# Mutating a minibinder against a Reinekea DUF2914 protein

The target is a DUF2914 domain-containing protein from Reinekea.

Target sequence: MKKSLAVLALALTSAFVMAEPEVSRHQFTSAVIDREPVDALTDAMNVNPIFYFTDLRGYEGTTVTHRWLFNGDAMAEVMFNVAGPRWRVYSTKRFQPEWDGEWVVEVVDEAGQVVSSDAILIQID

Starting minibinder: EREARRRARRELEEILELLRRRFGVQRVTIEETPVGFRATARDADGRLRVVNVQLDGDYQVYQDDADGAYPLALA

In silico complex, binder last:
Amino acid sequence: MKKSLAVLALALTSAFVMAEPEVSRHQFTSAVIDREPVDALTDAMNVNPIFYFTDLRGYEGTTVTHRWLFNGDAMAEVMFNVAGPRWRVYSTKRFQPEWDGEWVVEVVDEAGQVVSSDAILIQID
Amino acid sequence: EREARRRARRELEEILELLRRRFGVQRVTIEETPVGFRATARDADGRLRVVNVQLDGDYQVYQDDADGAYPLALA
């Protein structure tokens, strides 16, 4: 009678625990002071320039891009090299008078995936 | 667009010359994009500088810091 070795080979595999990347804050703002946004805007009248702020977590060693879109057309792309586990960056855009309408910023990771986006209605008179 | 691209390229060259004089940047890499130009370089202390110049005349210069990348004032 042979006892099965029923080795509970619990494969105690060393699981890699990788921090899940996150854009923990993302917002349009009228100003950035002391590296922090002062407000969070979804529309603005005669505010020029506008800032887009992101607080990036888990992107260290990669690039992250703010892509500014007007009517689906890329108008600016600002690429940041992320050098820390929490990385605060912001980009800005000055608007021409004829650029009234909806603007979108896409946050694009190094693989080209849009990981966050926000829209703002811009009115200039 | 061809005129706007020439103006943007001139602006980039002026910014890069200033960075070379003031900070000793080296190993400049320039990329032309559909919306303008992006240049990356390291200064004499190894800090990354990124220049973004857009066809509409807007530009930003960024410098890495301890916890983010922030605009550098050019004076």
């Amino acid at each position: 009678m042979k006892k099965s070795l029923a080795v509970l080979a619990l494969a105690l595999t060393s699981a890699f625990v990788m921090a899940e990347p996150e854009v923990s804050r993302h917002q349009f703002t009228s100003a950035v002071i002391d590296r922090e946004p002062v407000d969070a805007l979804t529309d603005a009248m005669n505010v020029n320039p506008i800032f887009y702020f992101t607080d990036l977590r888990g992107y260290e060693g990669t690039t992250v891009t703010h892509r500014w879109l007007f009517n689906g057309d890329a108008m600016a792309e600002v690429m940041f090299n992320v050098a820390g586990p929490r990385w605060r960056v912001y980009s800005t855009k000055r608007f021409q008078p004829e650029w009234d309408g909806e603007w979108v910023v896409e946050v694009v990771d190094e693989a080209g995936q849009v990981v966050s986006s926000d829209a703002i209605l811009i009115q200039i008179d | 667009e061809r005129e706007a691209r020439r103006r943007a390229r001139r602006e980039l060259e002026e910014i890069l010359e200033l960075l070379r004089r003031r900070f000793g940047v080296q190993r400049v890499t320039i990329e032309e994009t559909p919306v303008g130009f992006r240049a990356t370089a390291r200064d004499a202390d190894g800090r990354l500088r990124v220049v973004n110049v857009q066809l509409d005349g807007d530009y930003q210069v960024y410098q890495d810091d301890a916890d983010g990348a922030y605009p550098l004032a050019l004076a």

All structures and outcomes here come from computational modelling, so they are plausible predictions that no experiment has checked.

## Variant 1: Q54L and A69R

Binder Q54 rests on target A76 and hydrogen bonds to target K93, while binder A69 makes a backbone-to-backbone hydrogen bond with target R88. The pair of mutations is predicted to diminish binding sharply, and no reliable complex emerges. Leucine cannot replace the amide's hydrogen bond, and arginine adds positive charge near a target arginine, so either could be responsible.

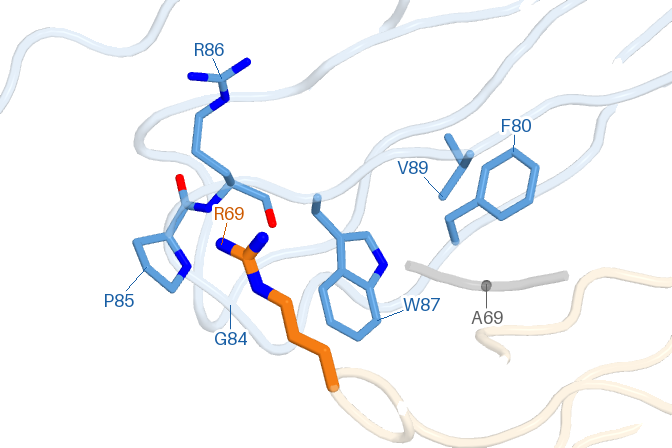
A69R overlaid on the parent's pose near target R86, W87 and V89, with the old side chain gray, the new one orange and target residues blue. Throughout, dashed lines are the polar contacts of just the one model drawn; the discussion ignores those that don't recur across predictions.

## Variant 2: D58Q and P71Y

Binder D58 forms salt bridges with target K93 and R94 and hydrogen bonds to the R94 backbone. Binder P71 lies against target Y90. Predicted affinity is much lower, with no dependable binding mode. Losing a negative charge beside basic residues is a plausible cause, although the larger tyrosine may also disturb the fit.

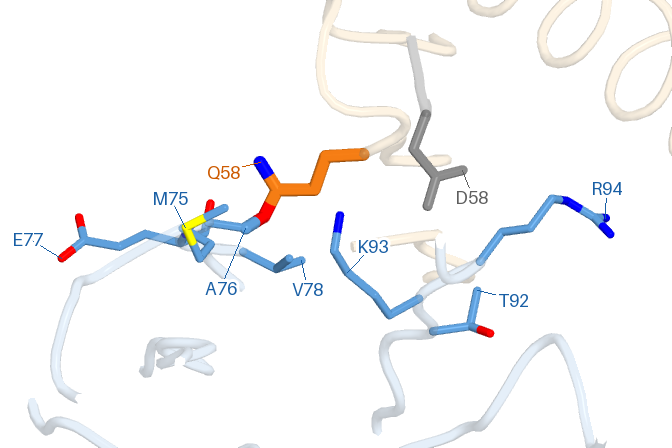
D58Q with target T92, K93 and R94.

## Variant 3: D56S and A69I

Binder D56, in a loop, pairs with target K93 and touches W99, and binder A69 has its backbone bond to target R88. This variant is expected to be a far weaker binder, and its placement is uncertain. Serine gives up the salt bridge and branched isoleucine might crowd the strand pairing, but their effects cannot be separated.

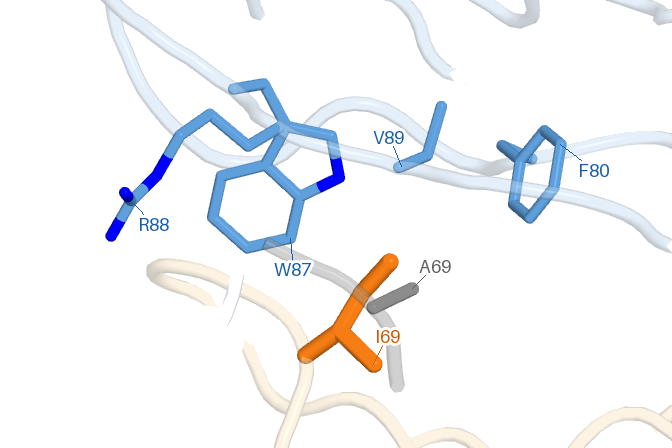
A69I overlaid on the parent's pose beside target W87, R88 and V89.

## Variant 4: D56E, D58Y and D65Q

All three binder aspartates pair with basic target residues: D56 with K93, D58 with K93 and R94, and D65 with R35. The variant scores far below the parent sequence, still the starting design, and yields no trustworthy pose. Only D56E keeps its charge, so poorer electrostatic complementarity is a reasonable guess.

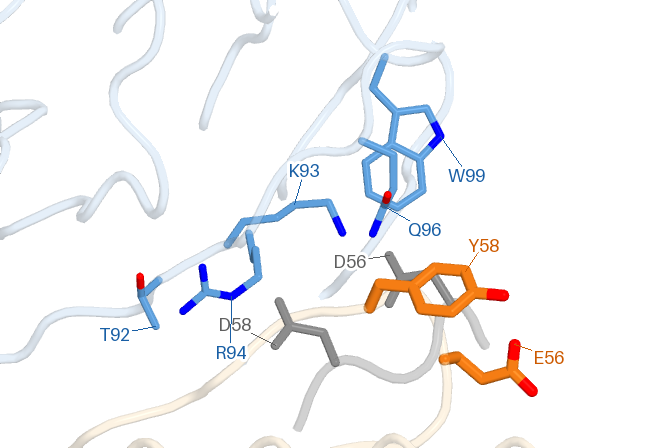
D58Y and D56E near target K93, R94 and W99.

## Variant 5: R38F and Y62M

Binder R38 lies against target M79. Binder Y62 contacts target V78 and F80 and hydrogen bonds to the Y90 backbone. Together the mutations are predicted to boost binding, and this becomes the parent sequence.

F38 keeps the M79 contact, and M62 touches F80. Binder N52, Q54 and Q60 gain hydrogen bonds to the target backbone at M79, E77 and Y90, respectively, while the Q54 bond to K93 and the D58 salt bridge to R94 disappear. An aromatic ring probably suits the nonpolar M79, and a slimmer residue at 62 may let the strands settle closer, though neither mutation is tested alone.

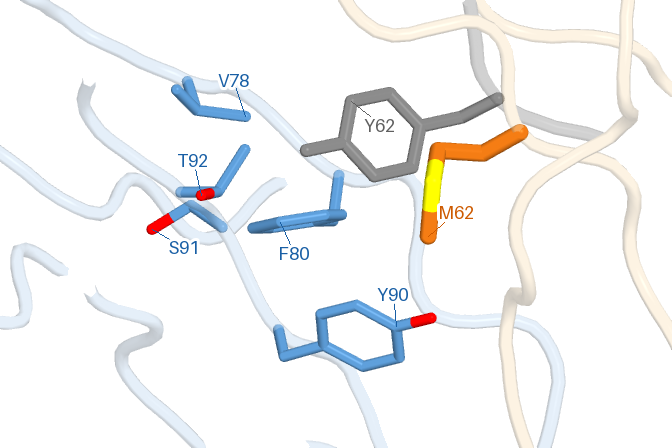
Y62M among target V78, F80 and Y90.

## Variant 6: Q54H and Y70K

Binder Q54 now touches target A76 and bonds to the E77 backbone, while binder Y70 leans on target R35 and hydrogen bonds to R88. These changes are expected to reduce affinity greatly, leaving the complex poorly defined. Histidine may not reproduce the reach of glutamine's amide, and lysine introduces a positive charge near target arginines.

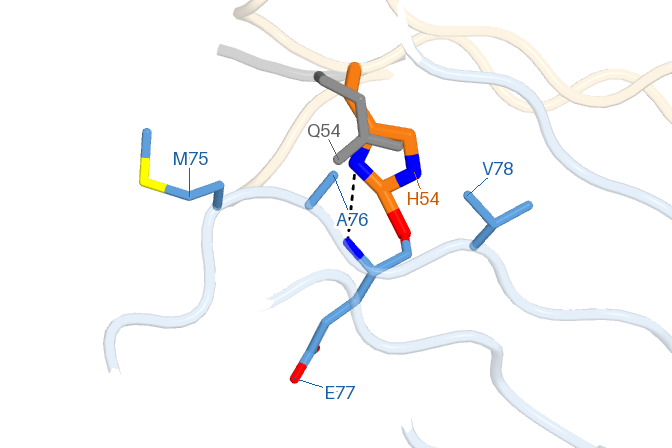
Q54H beside target A76, E77 and V78.

## Variant 7: Q60R and D64F

Binder Q60 hydrogen bonds to the target backbone at Y90 and T92 and sits against S91 and T92. Binder D64 touches target W87. Predicted affinity falls steeply, and the model cannot place the binder reliably. Both replacements are bulkier and shift the net charge in the positive direction, which may suit this rather basic face poorly.

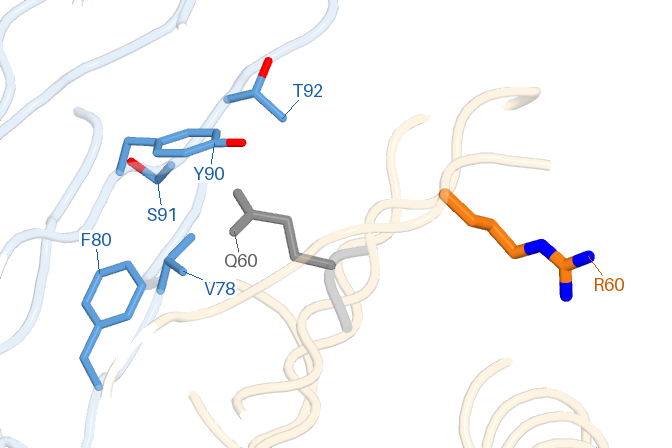
Q60R overlaid on the parent's pose near target Y90, S91 and T92.

## Variant 8: T40S, N52G and D67E

Binder T40 only grazes target N81, and binder N52 contacts target V78 and bonds to the M79 backbone. Binder D67 holds target R88 through a salt bridge and a backbone hydrogen bond. The result is expected to be a much weaker binder, with no convincing docking arrangement. N52G is the most drastic change, since glycine removes the side chain and tends to destabilize strands, but the others may contribute.

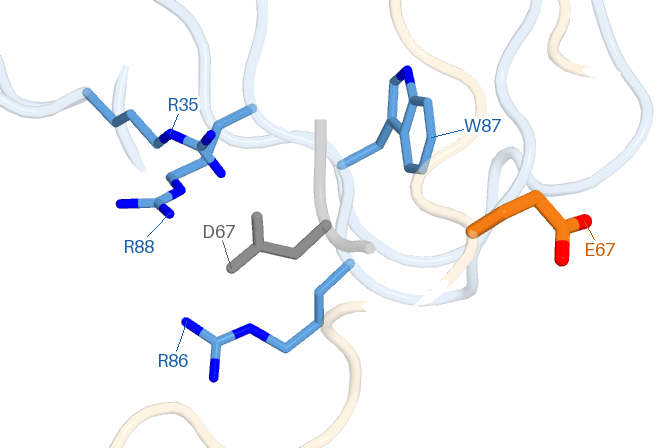
D67E overlaid on the parent's pose near target R35, W87 and R88.

## Variant 9: D64E and D67W

Binder D64 rests on target W87, and binder D67 has its salt bridge and backbone bond to target R88. This variant scores below the parent sequence. E64 still touches W87 and W67 keeps the backbone bond, but the salt bridge is gone. That loss could explain the decline, as could the extra length at 64.

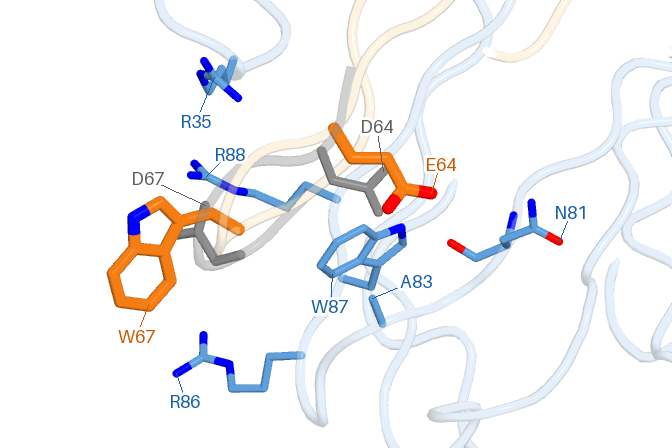
D67W and D64E near target R35, W87 and R88.

## Variant 10: L48T and G68V

Binder L48 sits against target N81, and binder G68 just brushes target W87 and R88. The mutations are predicted to diminish binding severely, and no credible pose is found. These modest contacts do not explain so large an effect. Possibly position 68 needs glycine's backbone freedom or lack of bulk.

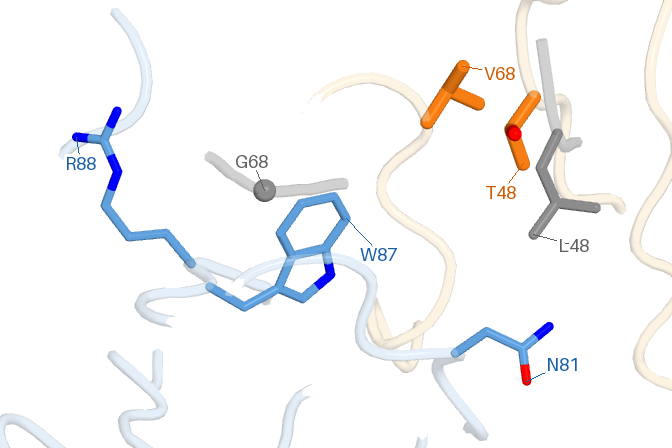
G68V and L48T overlaid on the parent's pose with target N81, W87 and R88.

## Variant 11: G36A, A69P and Y70K

Binder G36 has no consistent target contact, A69 bonds to the backbone of target R88, and Y70 engages target R35 and R88. Predicted affinity is higher, so all three mutations enter the parent sequence.

A36 now touches target E77, P69 nestles against target W87 and V89, and K70 only skims R35. Binder T33 gains a hydrogen bond to E77, M62 shifts from target F80 to Y90, and V35 leaves target A74. Proline cannot donate a backbone hydrogen bond, but its compact ring may compensate through nonpolar contact, where arginine and isoleucine perhaps fit poorly. Y70K is tolerated here, which casts suspicion on Q54H in variant 6, although the neighboring residues differ.

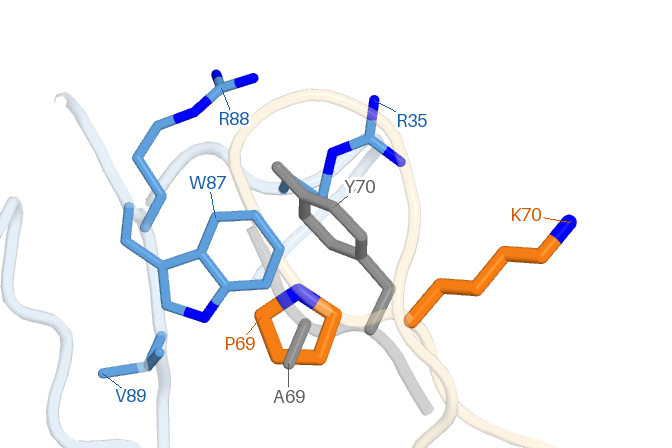
A69P and Y70K with target R35, W87, R88 and V89.

## Variant 12: L48M and D56V

Binder L48 contacts target N81, while binder D56 pairs with target K93 and touches W99. Predicted affinity is essentially unchanged, and the parent sequence stays.

M48 makes only marginal contact with N81. V56 keeps the W99 contact and bonds to K93 through its own backbone. Binder D58 loses its salt bridge to K93 and its bond to the R94 backbone, while binder V35 regains target A74. The K93 salt bridges thus appear dispensable in this setting, perhaps offset by nonpolar contact.

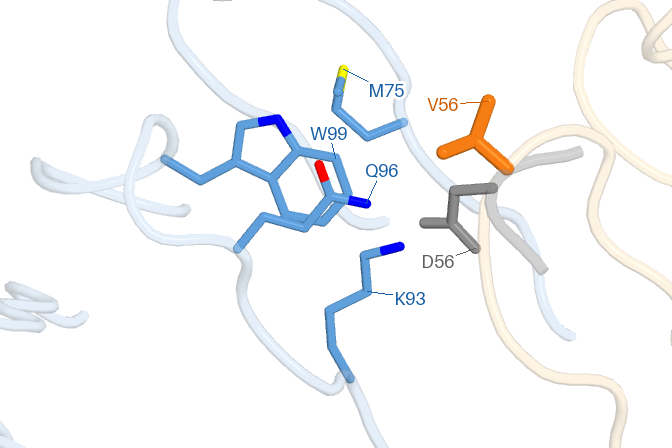
D56V near target M75, K93 and W99.

## Variant 13: D56I and K70H

Binder D56 again starts from its contacts with target K93 and W99, and binder K70 has just a glancing contact with target R35. This pair is expected to reduce affinity drastically, with no well-supported complex. Since valine was tolerated at 56, charge loss alone is an unlikely explanation. Isoleucine's extra bulk or the histidine may matter, but the contacts do not settle it.

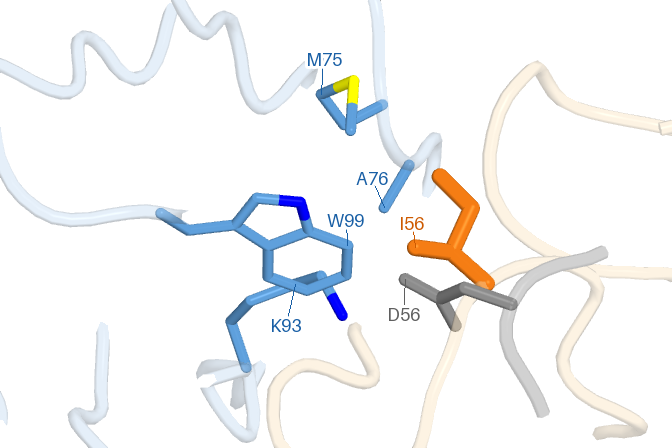
D56I overlaid on the parent's pose near target M75, K93 and W99.

## Variant 14: V50N, D58P and G68D

Binder V50 lightly touches target M79 and N81, and binder G68 grazes target R35, W87 and R88. Binder D58 pairs with target K93 and bonds to the R94 backbone. The variant scores far below the parent sequence, and its binding mode is unresolved. Proline could distort the strand at 58, asparagine favors strands less than valine does, and the glycine at 68 is lost again.

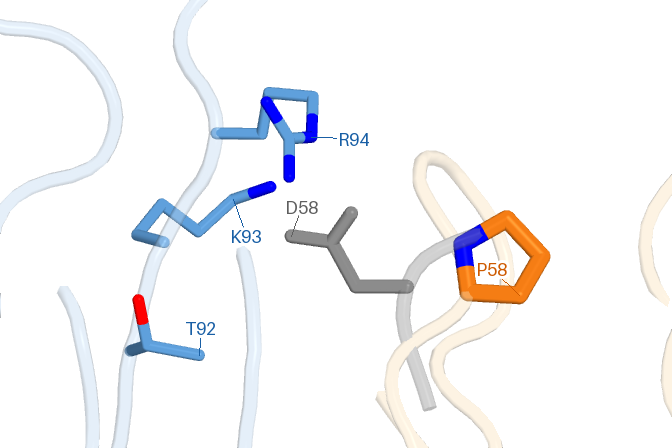
D58P overlaid on the parent's pose beside target T92, K93 and R94.

## Variant 15: F38Y and D64N

Binder F38 lies on target M79, and binder D64 on target W87. These mutations are expected to enhance affinity, and both are carried forward. Y38 and N64 keep the same partners, so the contacts offer little explanation. Tyrosine preserves the ring while adding a hydroxyl. Asparagine keeps aspartate's size, unlike the glutamate and phenylalanine tried earlier, and a neutral amide may sit more comfortably against tryptophan.

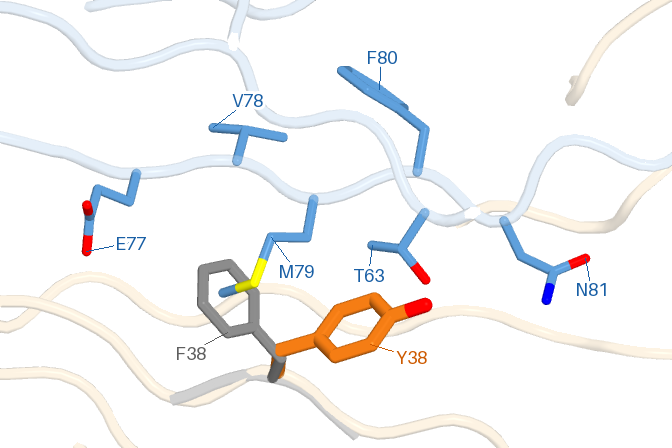
F38Y near target E77, M79 and N81.

## Variant 16: D65E and L72I

Binder D65 rests against target R35 and forms a salt bridge with it, whereas binder L72 has no persistent target contact. The variant is expected to be a stronger binder and replaces the parent sequence. E65 keeps the salt bridge, and I72 remains clear of the target. Glutamate's longer reach might improve the pairing, but an indirect effect of L72I is also possible.

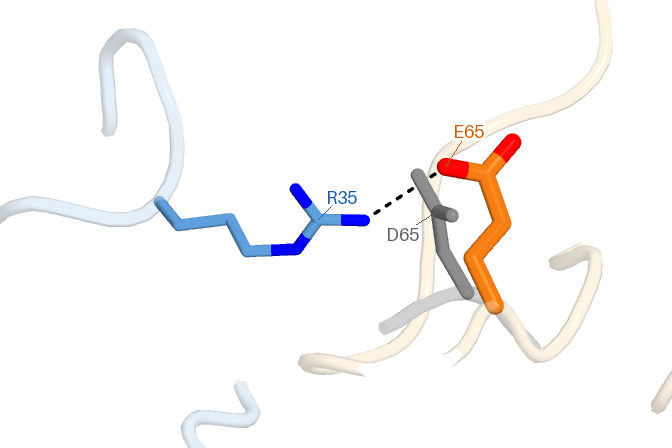
D65E with target R35.

## What the predictions favor on this target

Variant 16 is the best design overall, with a confidently modelled interface and much higher predicted affinity than the start. It carries G36A, R38Y, Y62M, D64N, D65E, A69P, Y70K and L72I.

Final sequence: EREARRRARRELEEILELLRRRFGVQRVTIEETPVAFYATARDADGRLRVVNVQLDGDYQVMQNEADGPKPIALA

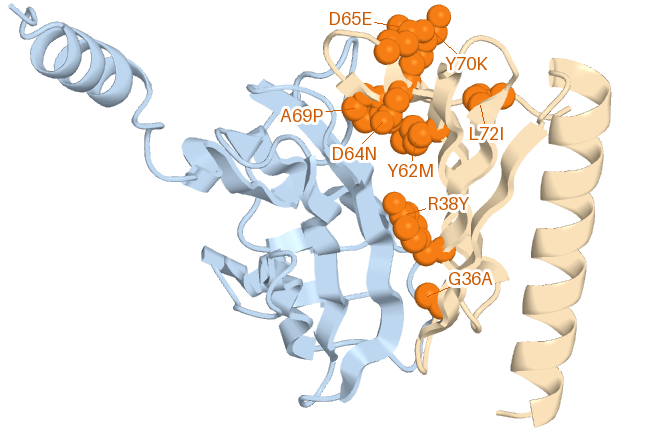
The whole final complex, with the target pale blue, the binder pale orange and side chains that differ from the start as orange spheres.

Every variant combines mutations, so preferences at single positions remain inferences.

The predictions favor binder amides that hydrogen bond to the target's strands. In the final model, N52, Q54, Q60 and N64 reach the target backbone at M79, E77, Y90 and N81, respectively, and binder T33 adds a bond to target E77.

Nonpolar contacts surround these bonds. The favored binder residues are valine at 35 and alanine at 36 near target E77, an aromatic at 38 on M79, methionine at 62 on Y90, and proline at 69 against W87 and V89. Leucine at 48 covers target N81, and methionine seems tolerated there.

Acidic binder residues meet the basic patches: D56 and D58 pair with target K93, and E65 and D67 with target R35. Position 56 can also take valine, at least alongside L48M.

The predictions argue against replacing N52, Q54, D58, Q60, D67 or G68, since every variant that does so scores below its parent. Longer or bulkier side chains at 64, and arginine or isoleucine at 69, also look best avoided.